Client: What surface of the target does the binder cover?

Consultant: It covers an exposed strand edge, with the hydrophobic patches and charged residues on either side, on the rhodanese domain of mouse dual specificity protein phosphatase 4. All structures and binding outcomes here are computed, not measured.

Client: Here is the target sequence: SGGKCLLLDCRPFLAHSAGYIRGSVNVRCNTIVRRRAKGSVSLEQILPAEEEVRARLRSGLYSAVIVYDERSPRAESLREDSTVSLVVQALRRNAERTDICLLKGGYERFSSEYPEFCS

And the starting binder: QRRRRRRELRELRARMLTILILMEEVRLERRSGGSPGSELEVVHGSARRIERALRREFDRLRRRFDRVARQQ

Predicted starting complex, target first:
């Protein structure tokens, strides 16, 4: 349960429900809360139902977090208010010892190449 | 009990394989097969630390898998 790596699906719940990379935890971020955050999104706002995950992030038990959305090709292409961007900001502020990477091409690319590793 | 154990083993195996693929994506020269595939972009930190973390996660899952398979 206290693994060293965390895989975060930053797509909306409906997308996650239709198919996701095995082992992923789905990020849940309210759009209205995103617009009102002054560059500070809390772990509770992005992972409201994942109490244990939040505790592990705060205590530094995750050395690496891998985030993905549907198809972003690189971090440079992300909108500032995108869910991925907000998650990265929250992690950098609340889990400073955790390295973060983006899965290039998102779920679309991964599932086309590795459908057997998706649910 | 037997069904739960088999389900747990399948889940662990799938998780291990996912981690293995992600490790290969971090390594610059480790893509076998030559086909286009997913790549990881480091947004914060270092690729070396991320690869190490993935290896540790894989080893943890492998040890868990072995224990469950032996039914300790």
């Amino acid at each position: 349960s206290g693994g060293k790596c965390l895989l975060l699906d930053c797509r909306p719940f409906l997308a996650h429900s239709a198919g996701y990379i095995r082992g992923s935890v789905n990020v849940r971020c309210n759009t209205i809360v995103r617009r009102r955050a002054k560059g500070s999104v809390s772990l509770e706002q992005i992972l409201p139902a994942e109490e244990e995950v939040r505790a592990r992030l705060r205590s530094g038990l995750y050395s690496a977090v891998i985030v993905y959305d549907e198809r972003s090709p690189r971090a440079e292409s992300l909108r500032e208010d995108s869910t991925v961007s907000l998650v990265v900001q929250a992690l950098r502020r609340n889990a400073e010892r955790t390295d973060i990477c983006l899965l290039k091409g998102g779920y679309e690319r991964f599932s086309s190449e590795y459908p057997e590793f998706c649910s | 009990q037997r069904r739960r154990r088999r389900r747990e083993l399948r889940e662990l195996r799938a998780r291990m394989l996912t981690i293995l693929i992600l490790m290969e994506e971090v390594r610059l020269e480790r893509r076998s097969g030559g086909s286009p595939g997913s790549e990881l972009e480091v947004v914060h930190g270092s690729a070396r630390r991320i690869e190490r973390a993935l290896r540790r996660e894989f080893d943890r899952l492998r040890r868990r898998f072995d224990r469950v398979a032996r039914q300790q």

How do they fit together?

Consultant: The binder's strand pairs with that edge, its E41 and V43 making backbone hydrogen bonds to target L102 and I100. Its first helix lies against target R22, I66, Y114 and F117, and its second against C5, A64 and D99. Each candidate edits the working design, meaning the best binder so far.

Client: What does T18A+V43P do?

Consultant: It brings a large predicted loss. Binder V43 sat against target V88, I100 and C101, while T18 only grazed the surface; now the binder cannot be placed reliably. Proline lacks the amide hydrogen used in strand pairing, a likely cause, though the edits are not separated.

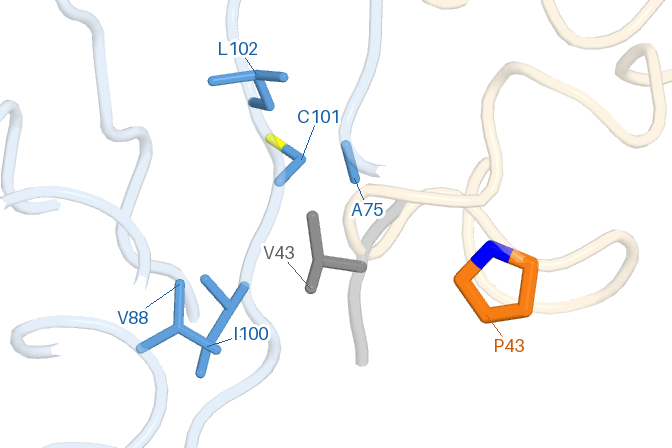
V43P overlaid on the earlier pose near target V88, I100 and C101, with the old side chain gray, the new one orange and target residues blue. The close-ups each come from a single predicted structure, whose polar contacts are dashed; a bond that most other predictions lack is treated as absent in the text.

Client: And L22H+L40P+H44N+E57V?

Consultant: Predicted affinity is far lower, with no dependable pose. Binder L22 covered target I66, L40 met C101 and L103, H44 bonded to R92, and E57 touched C5. A strand proline and a polar group on a hydrophobic patch are both plausible causes.

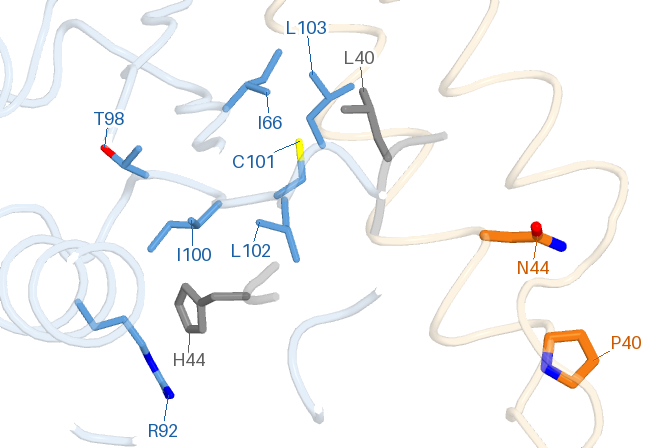
H44N+L40P superimposed on the earlier pose, with target R92, I100, C101 and L103.

Client: What about L17G+R60D?

Consultant: This is a large predicted gain, and it becomes the working design. Binder L17 rested on target F117, which G17 hardly reaches, but binder A14 now meets that ring, and E11 and R15 settle against target R22. Removing the leucine may let the helix seat more closely. Position 60 only brushes the target's N-terminus before and after, but neither edit can be credited alone.

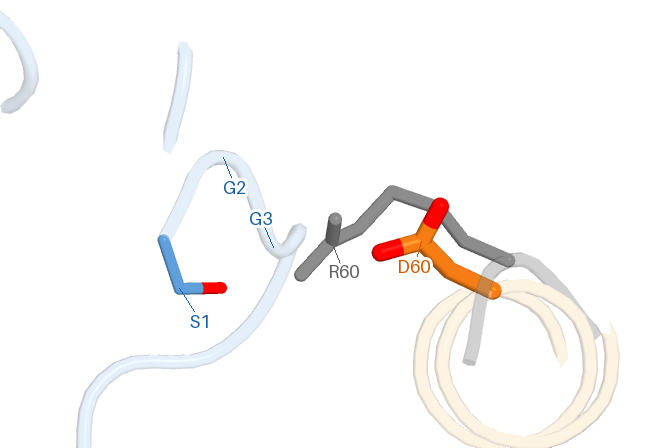
R60D beside target S1, G2 and G3.

Client: How does E11D+E39L fare?

Consultant: Predicted affinity is about the same, so the working design stays. Binder D11 keeps the salt bridge to target R22. L39 gives up the bridge to target R109 but still lies against it and keeps its backbone bond to K104. New hydrogen bonds from binder G37 and S38 to R109 may compensate.

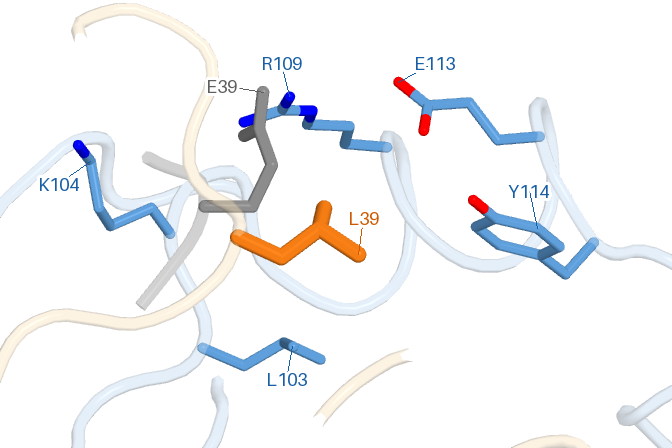
E39L among target L103, K104 and R109.

Client: And E39D+L40M?

Consultant: It is computed to be neutral and is not kept. Binder D39 preserves the salt bridge to target R109, while M40 covers C101 and L103 as leucine did and also reaches I66. Both edits conserve the chemistry, which probably explains the tolerance.

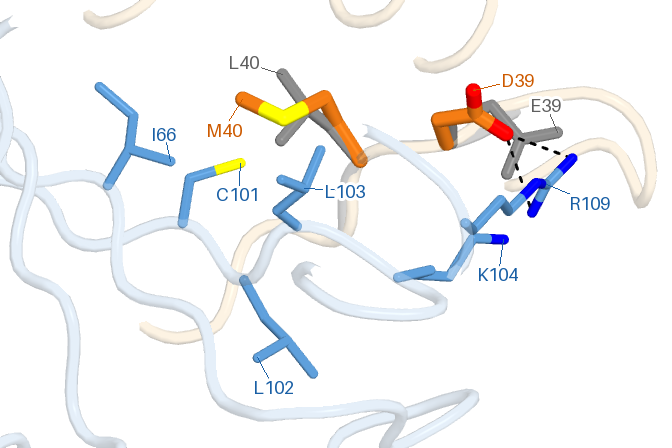
E39D+L40M with target I66, C101, L103 and R109.

Client: What happens with V42A+H44W?

Consultant: The candidate is predicted to bind far worse. Binder W44 still lies against target R92 and I100 but loses histidine's hydrogen bond to R92, and the first helix loses packing on target R22 and F117. Position 42 has little contact either way, though alanine favors a strand less than valine does. Either edit could contribute.

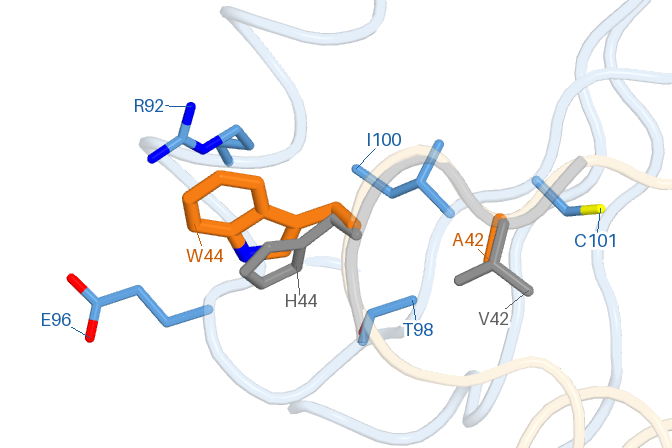
H44W+V42A near target R92, I100 and C101.

Client: What about G17M+L40G?

Consultant: That pair is computed to be strongly unfavorable. Binder M17 reaches target F117, but A14 leaves it, and E11 and R15 lose their packing against target R22. This fits the idea that bulk at 17 props the helix away. However, G40 also gives up target C101 and L103 and may loosen the strand.

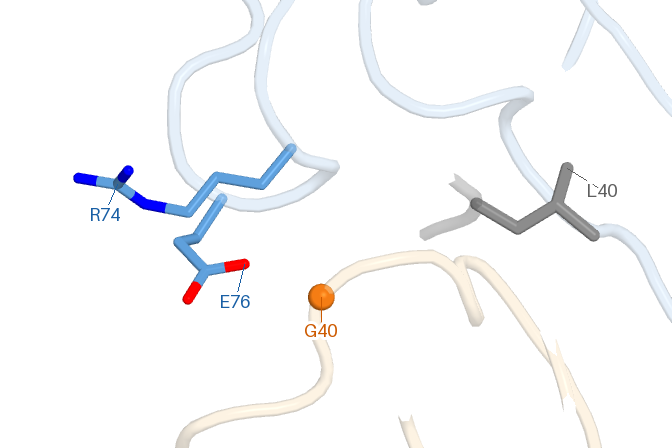
L40G, with the old binder overlaid on the new pose near target R74 and E76.

Client: And S38D+G45N+A53F+E57S?

Consultant: A large predicted loss follows, without a trustworthy pose. Binder E57 hydrogen-bonded to the backbone of target K4 and C5, which serine may be too short to reach, and phenylalanine may crowd the spot where A53 met target S63. The loop edits, near target K104 and D99, could also matter.

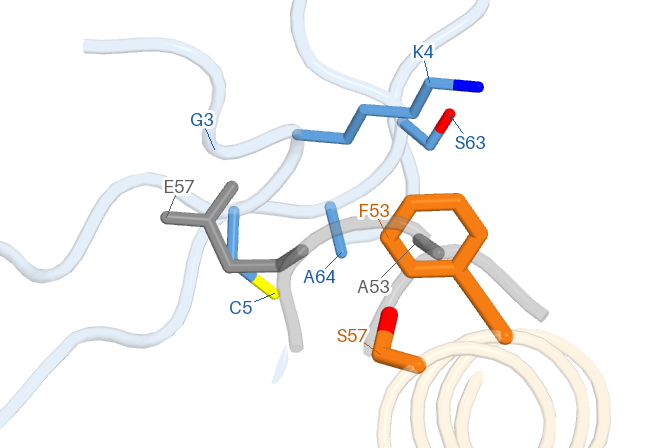
A53F+E57S beside target K4, C5 and S63.

Client: How about E11D+E39L+L40V+S46R?

Consultant: It is predicted to bind better, and all four edits enter the working design. Binder L39 trades the salt bridge for packing against target L103, R109 and F110, while the smaller V40 withdraws from C101 and L103. R46 gains a backbone hydrogen bond to target D99, and D11 still pairs with R22. Since E11D+E39L was neutral, the gain presumably needs L40V, S46R or both, perhaps by helping L39 settle into its hydrophobic site.

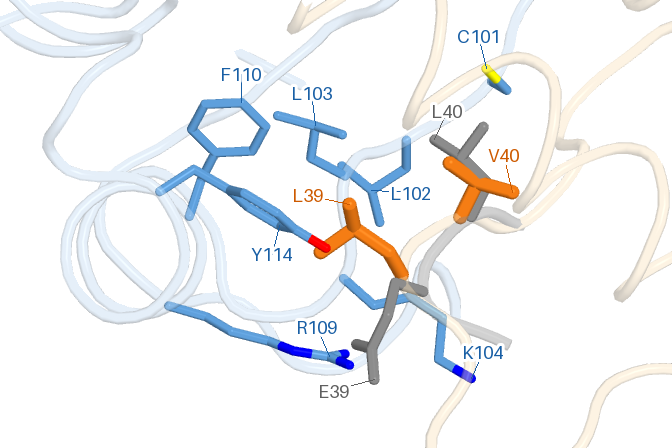
E39L+L40V among target C101, L103, R109 and F110.

Client: What does I21V+P36V+H44P+E57Q give?

Consultant: Predicted affinity is lower. Binder P44 loses histidine's contacts with target R92 and I100, and neighboring V43 loses its backbone bond to I100, suggesting frayed strand pairing. Q57 keeps a hydrogen bond to target C5 but not K4. V21 still meets target Y114, and position 36 had little contact to lose.

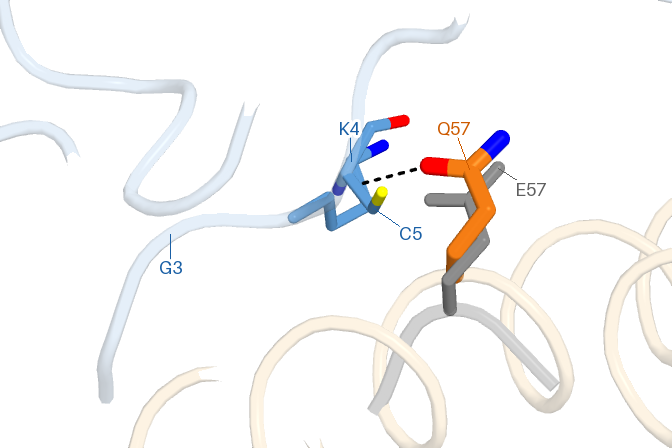
E57Q next to target G3, K4 and C5.

Client: And I50K+L54F?

Consultant: It is computed to be highly unfavorable, and the binder's placement becomes uncertain. Binder I50 nestled among target A64, D99 and C101, with L54 against C5. Lysine may bury a charge there despite the nearby aspartate, and phenylalanine may be too large.

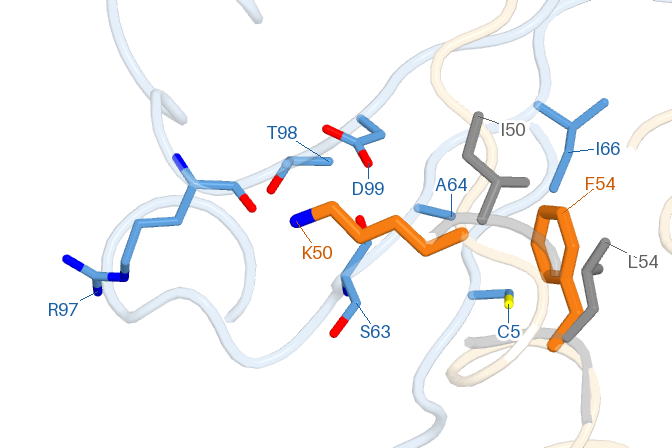
I50K+L54F overlaid on the earlier pose, with target C5, A64 and D99.

Client: What about A14V+T18S+R49Y+L54R?

Consultant: The predicted loss is large, and no reliable complex emerges. Binder A14 fitted against target R22 and F117, T18 against F110, and L54 against C5, while R49 paired with D99. Tyrosine cannot make that salt bridge, and arginine puts charge into a nonpolar contact, but the individual effects are unresolved.

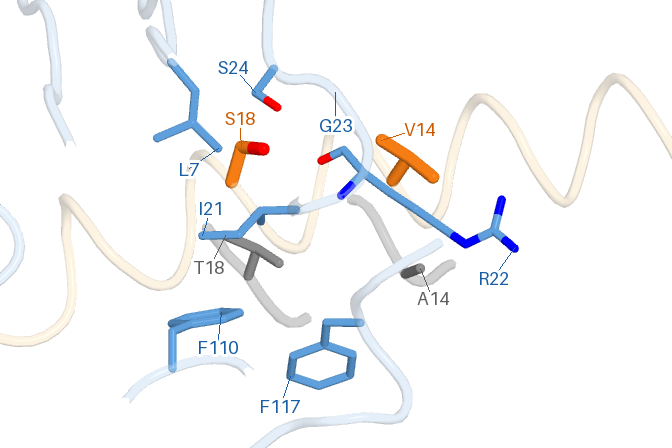
A14V+T18S superimposed on the earlier pose near target R22, F110 and F117.

Client: How does I21V+R56A compare?

Consultant: Predicted binding is essentially unchanged, and the working design stands. Binder V21 still touches target Y114, and A56 still touches K4, so the longer side chains seem dispensable. This also suggests that I21V was not behind the earlier loss.

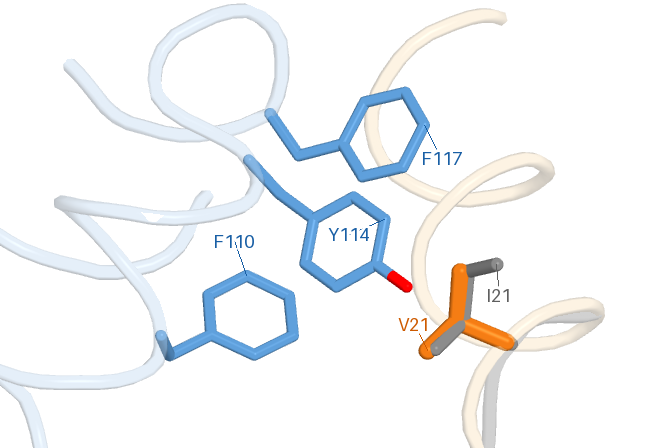
I21V beside target F110, Y114 and F117.

Client: And T18I+E41D+G45R+R56K?

Consultant: This one is predicted to bind much worse. Binder E41 hydrogen-bonded to the backbones of target A75 and L102, whereas D41 holds no stable contact, perhaps because it is too short to reach A75. I18 shifts from target F110 toward R22 and F117, R45 finds no partner, and K56 puts positive charge close to target K4.

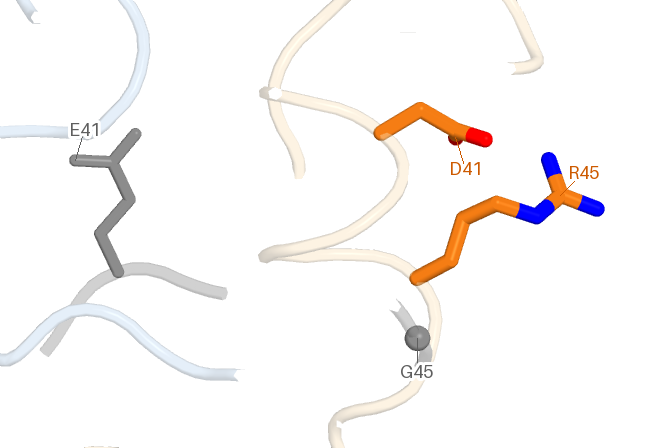
E41D+G45R, with the old binder overlaid on the new pose and no target residue near enough to draw.

Client: What happens with D11E+V40I+H44P+D60Y?

Consultant: The result is a predicted loss. Binder I40 gains packing against target I66 and C101, Y60 meets G2, and E11 keeps the bridge to R22. But P44 again loses target R92 and I100, which probably outweighs the added contacts.

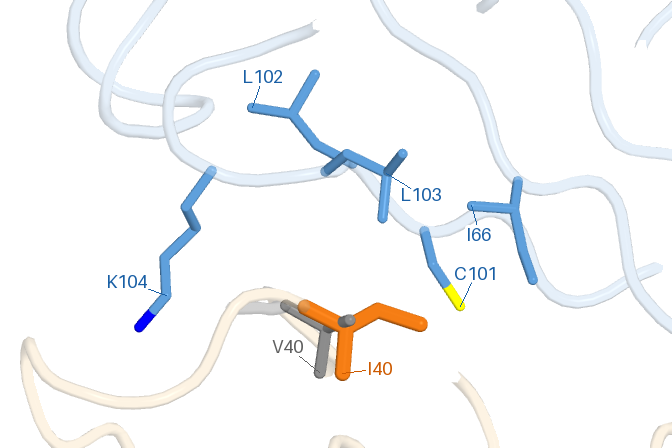
V40I near target I66, C101 and L103.

Client: And T18L+L22R?

Consultant: Predicted affinity is much lower, with no convincing pose. Binder T18 lay against target F110 and L22 against I66. Arginine is likely a poor match for that hydrophobic surface, and leucine at 18 may need more room than it has.

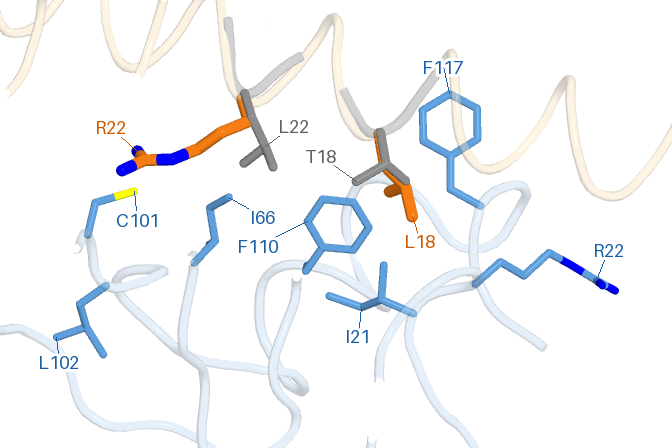
T18L+L22R overlaid on the earlier pose, with target I66, F110 and F117.

Client: What about R15A+E41A?

Consultant: The pair is computed to be very unfavorable. Binder A15 loses arginine's packing against target R22 and G23. A41 keeps the backbone bond to target L102 but loses the side-chain bond to A75. Strand pairing alone therefore seems insufficient, with at least one of these long side chains contributing.

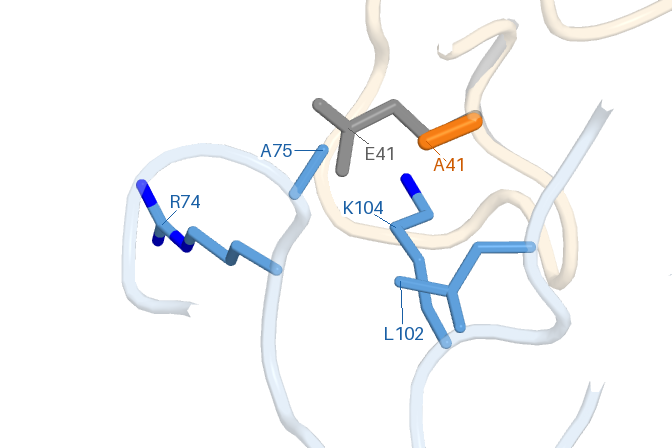
E41A among target R74, A75, L102 and K104.

Client: How does I21W+S38E+V40I+I50R fare?

Consultant: It shows a large predicted loss and cannot be positioned with confidence. Binder I21 touched target Y114, and S38 bonded to K104 and R109. Tryptophan may crowd the aromatic patch, while I50R, like I50K, brings charge to the site by target A64 and C101. Neither explanation is tested alone.

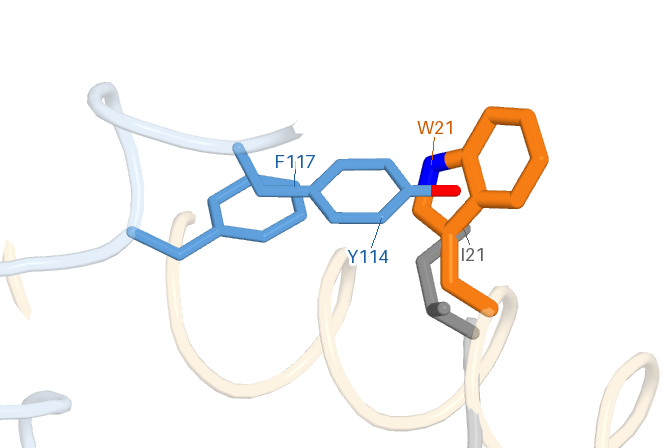
I21W superimposed on the earlier pose beside target Y114 and F117.

Client: And L22G+V43L?

Consultant: The candidate is predicted to bind far worse, with its pose in doubt. Glycine removes the binder side chain covering target I66 and may weaken the helix. V43 fitted against target I100, C101 and L102, where leucine's different shape may not suit.

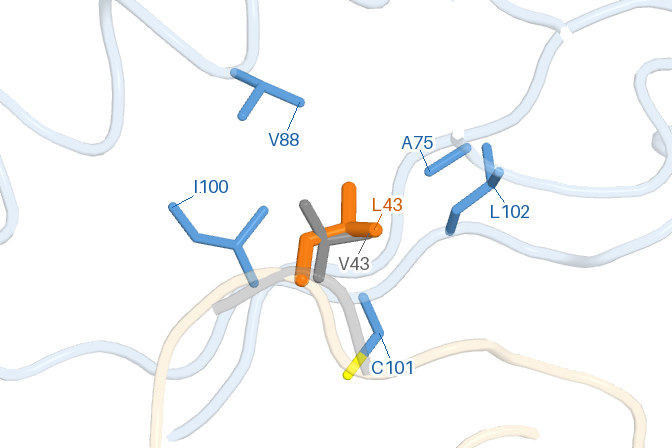
V43L near target V88, I100, C101 and L102.

Client: Which design comes out best overall?

Consultant: The one carrying E11D+L17G+E39L+L40V+S46R+R60D. It is predicted to bind far better than the start, with a confidently modelled interface. Its sequence is: QRRRRRRELRDLRARMGTILILMEEVRLERRSGGSPGSLVEVVHGRARRIERALRREFDDLRRRFDRVARQQ

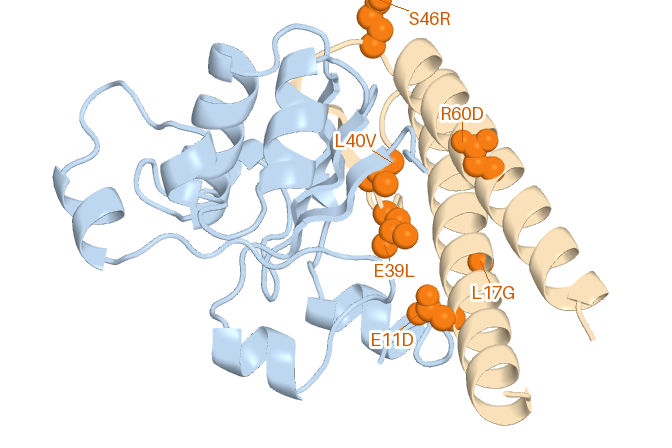
The whole final complex, with the target pale blue, the binder pale orange and side chains that differ from the start as orange spheres.

Client: So what does this target want from a binder?

Consultant: The predictions favor an intact strand paired with target I100, L102 and K104. On the binder, that means a glutamate at 41 reaching target A75, a compact valine at 43, and a histidine at 44 bonding to target R92. Leucine at 39 suits target L103 and F110 in the company of binder V40 and R46.

In the binder's first helix, they favor small residues at 14 and 17 near target F117, an acid at 11 and arginine at 15 against target R22, and leucine at 22 over target I66. In the second, they favor aliphatic I50 and L54, with R49 pairing with target D99 and E57 bonding to the backbone of target K4 and C5.

Because the edits came in groups, these preferences are inferences. The predictions argue against proline or glycine in the binder's strand, charge at 22, 50 or 54, a shortened side chain at 41, and large aromatics at 21, 44, 53 or 54.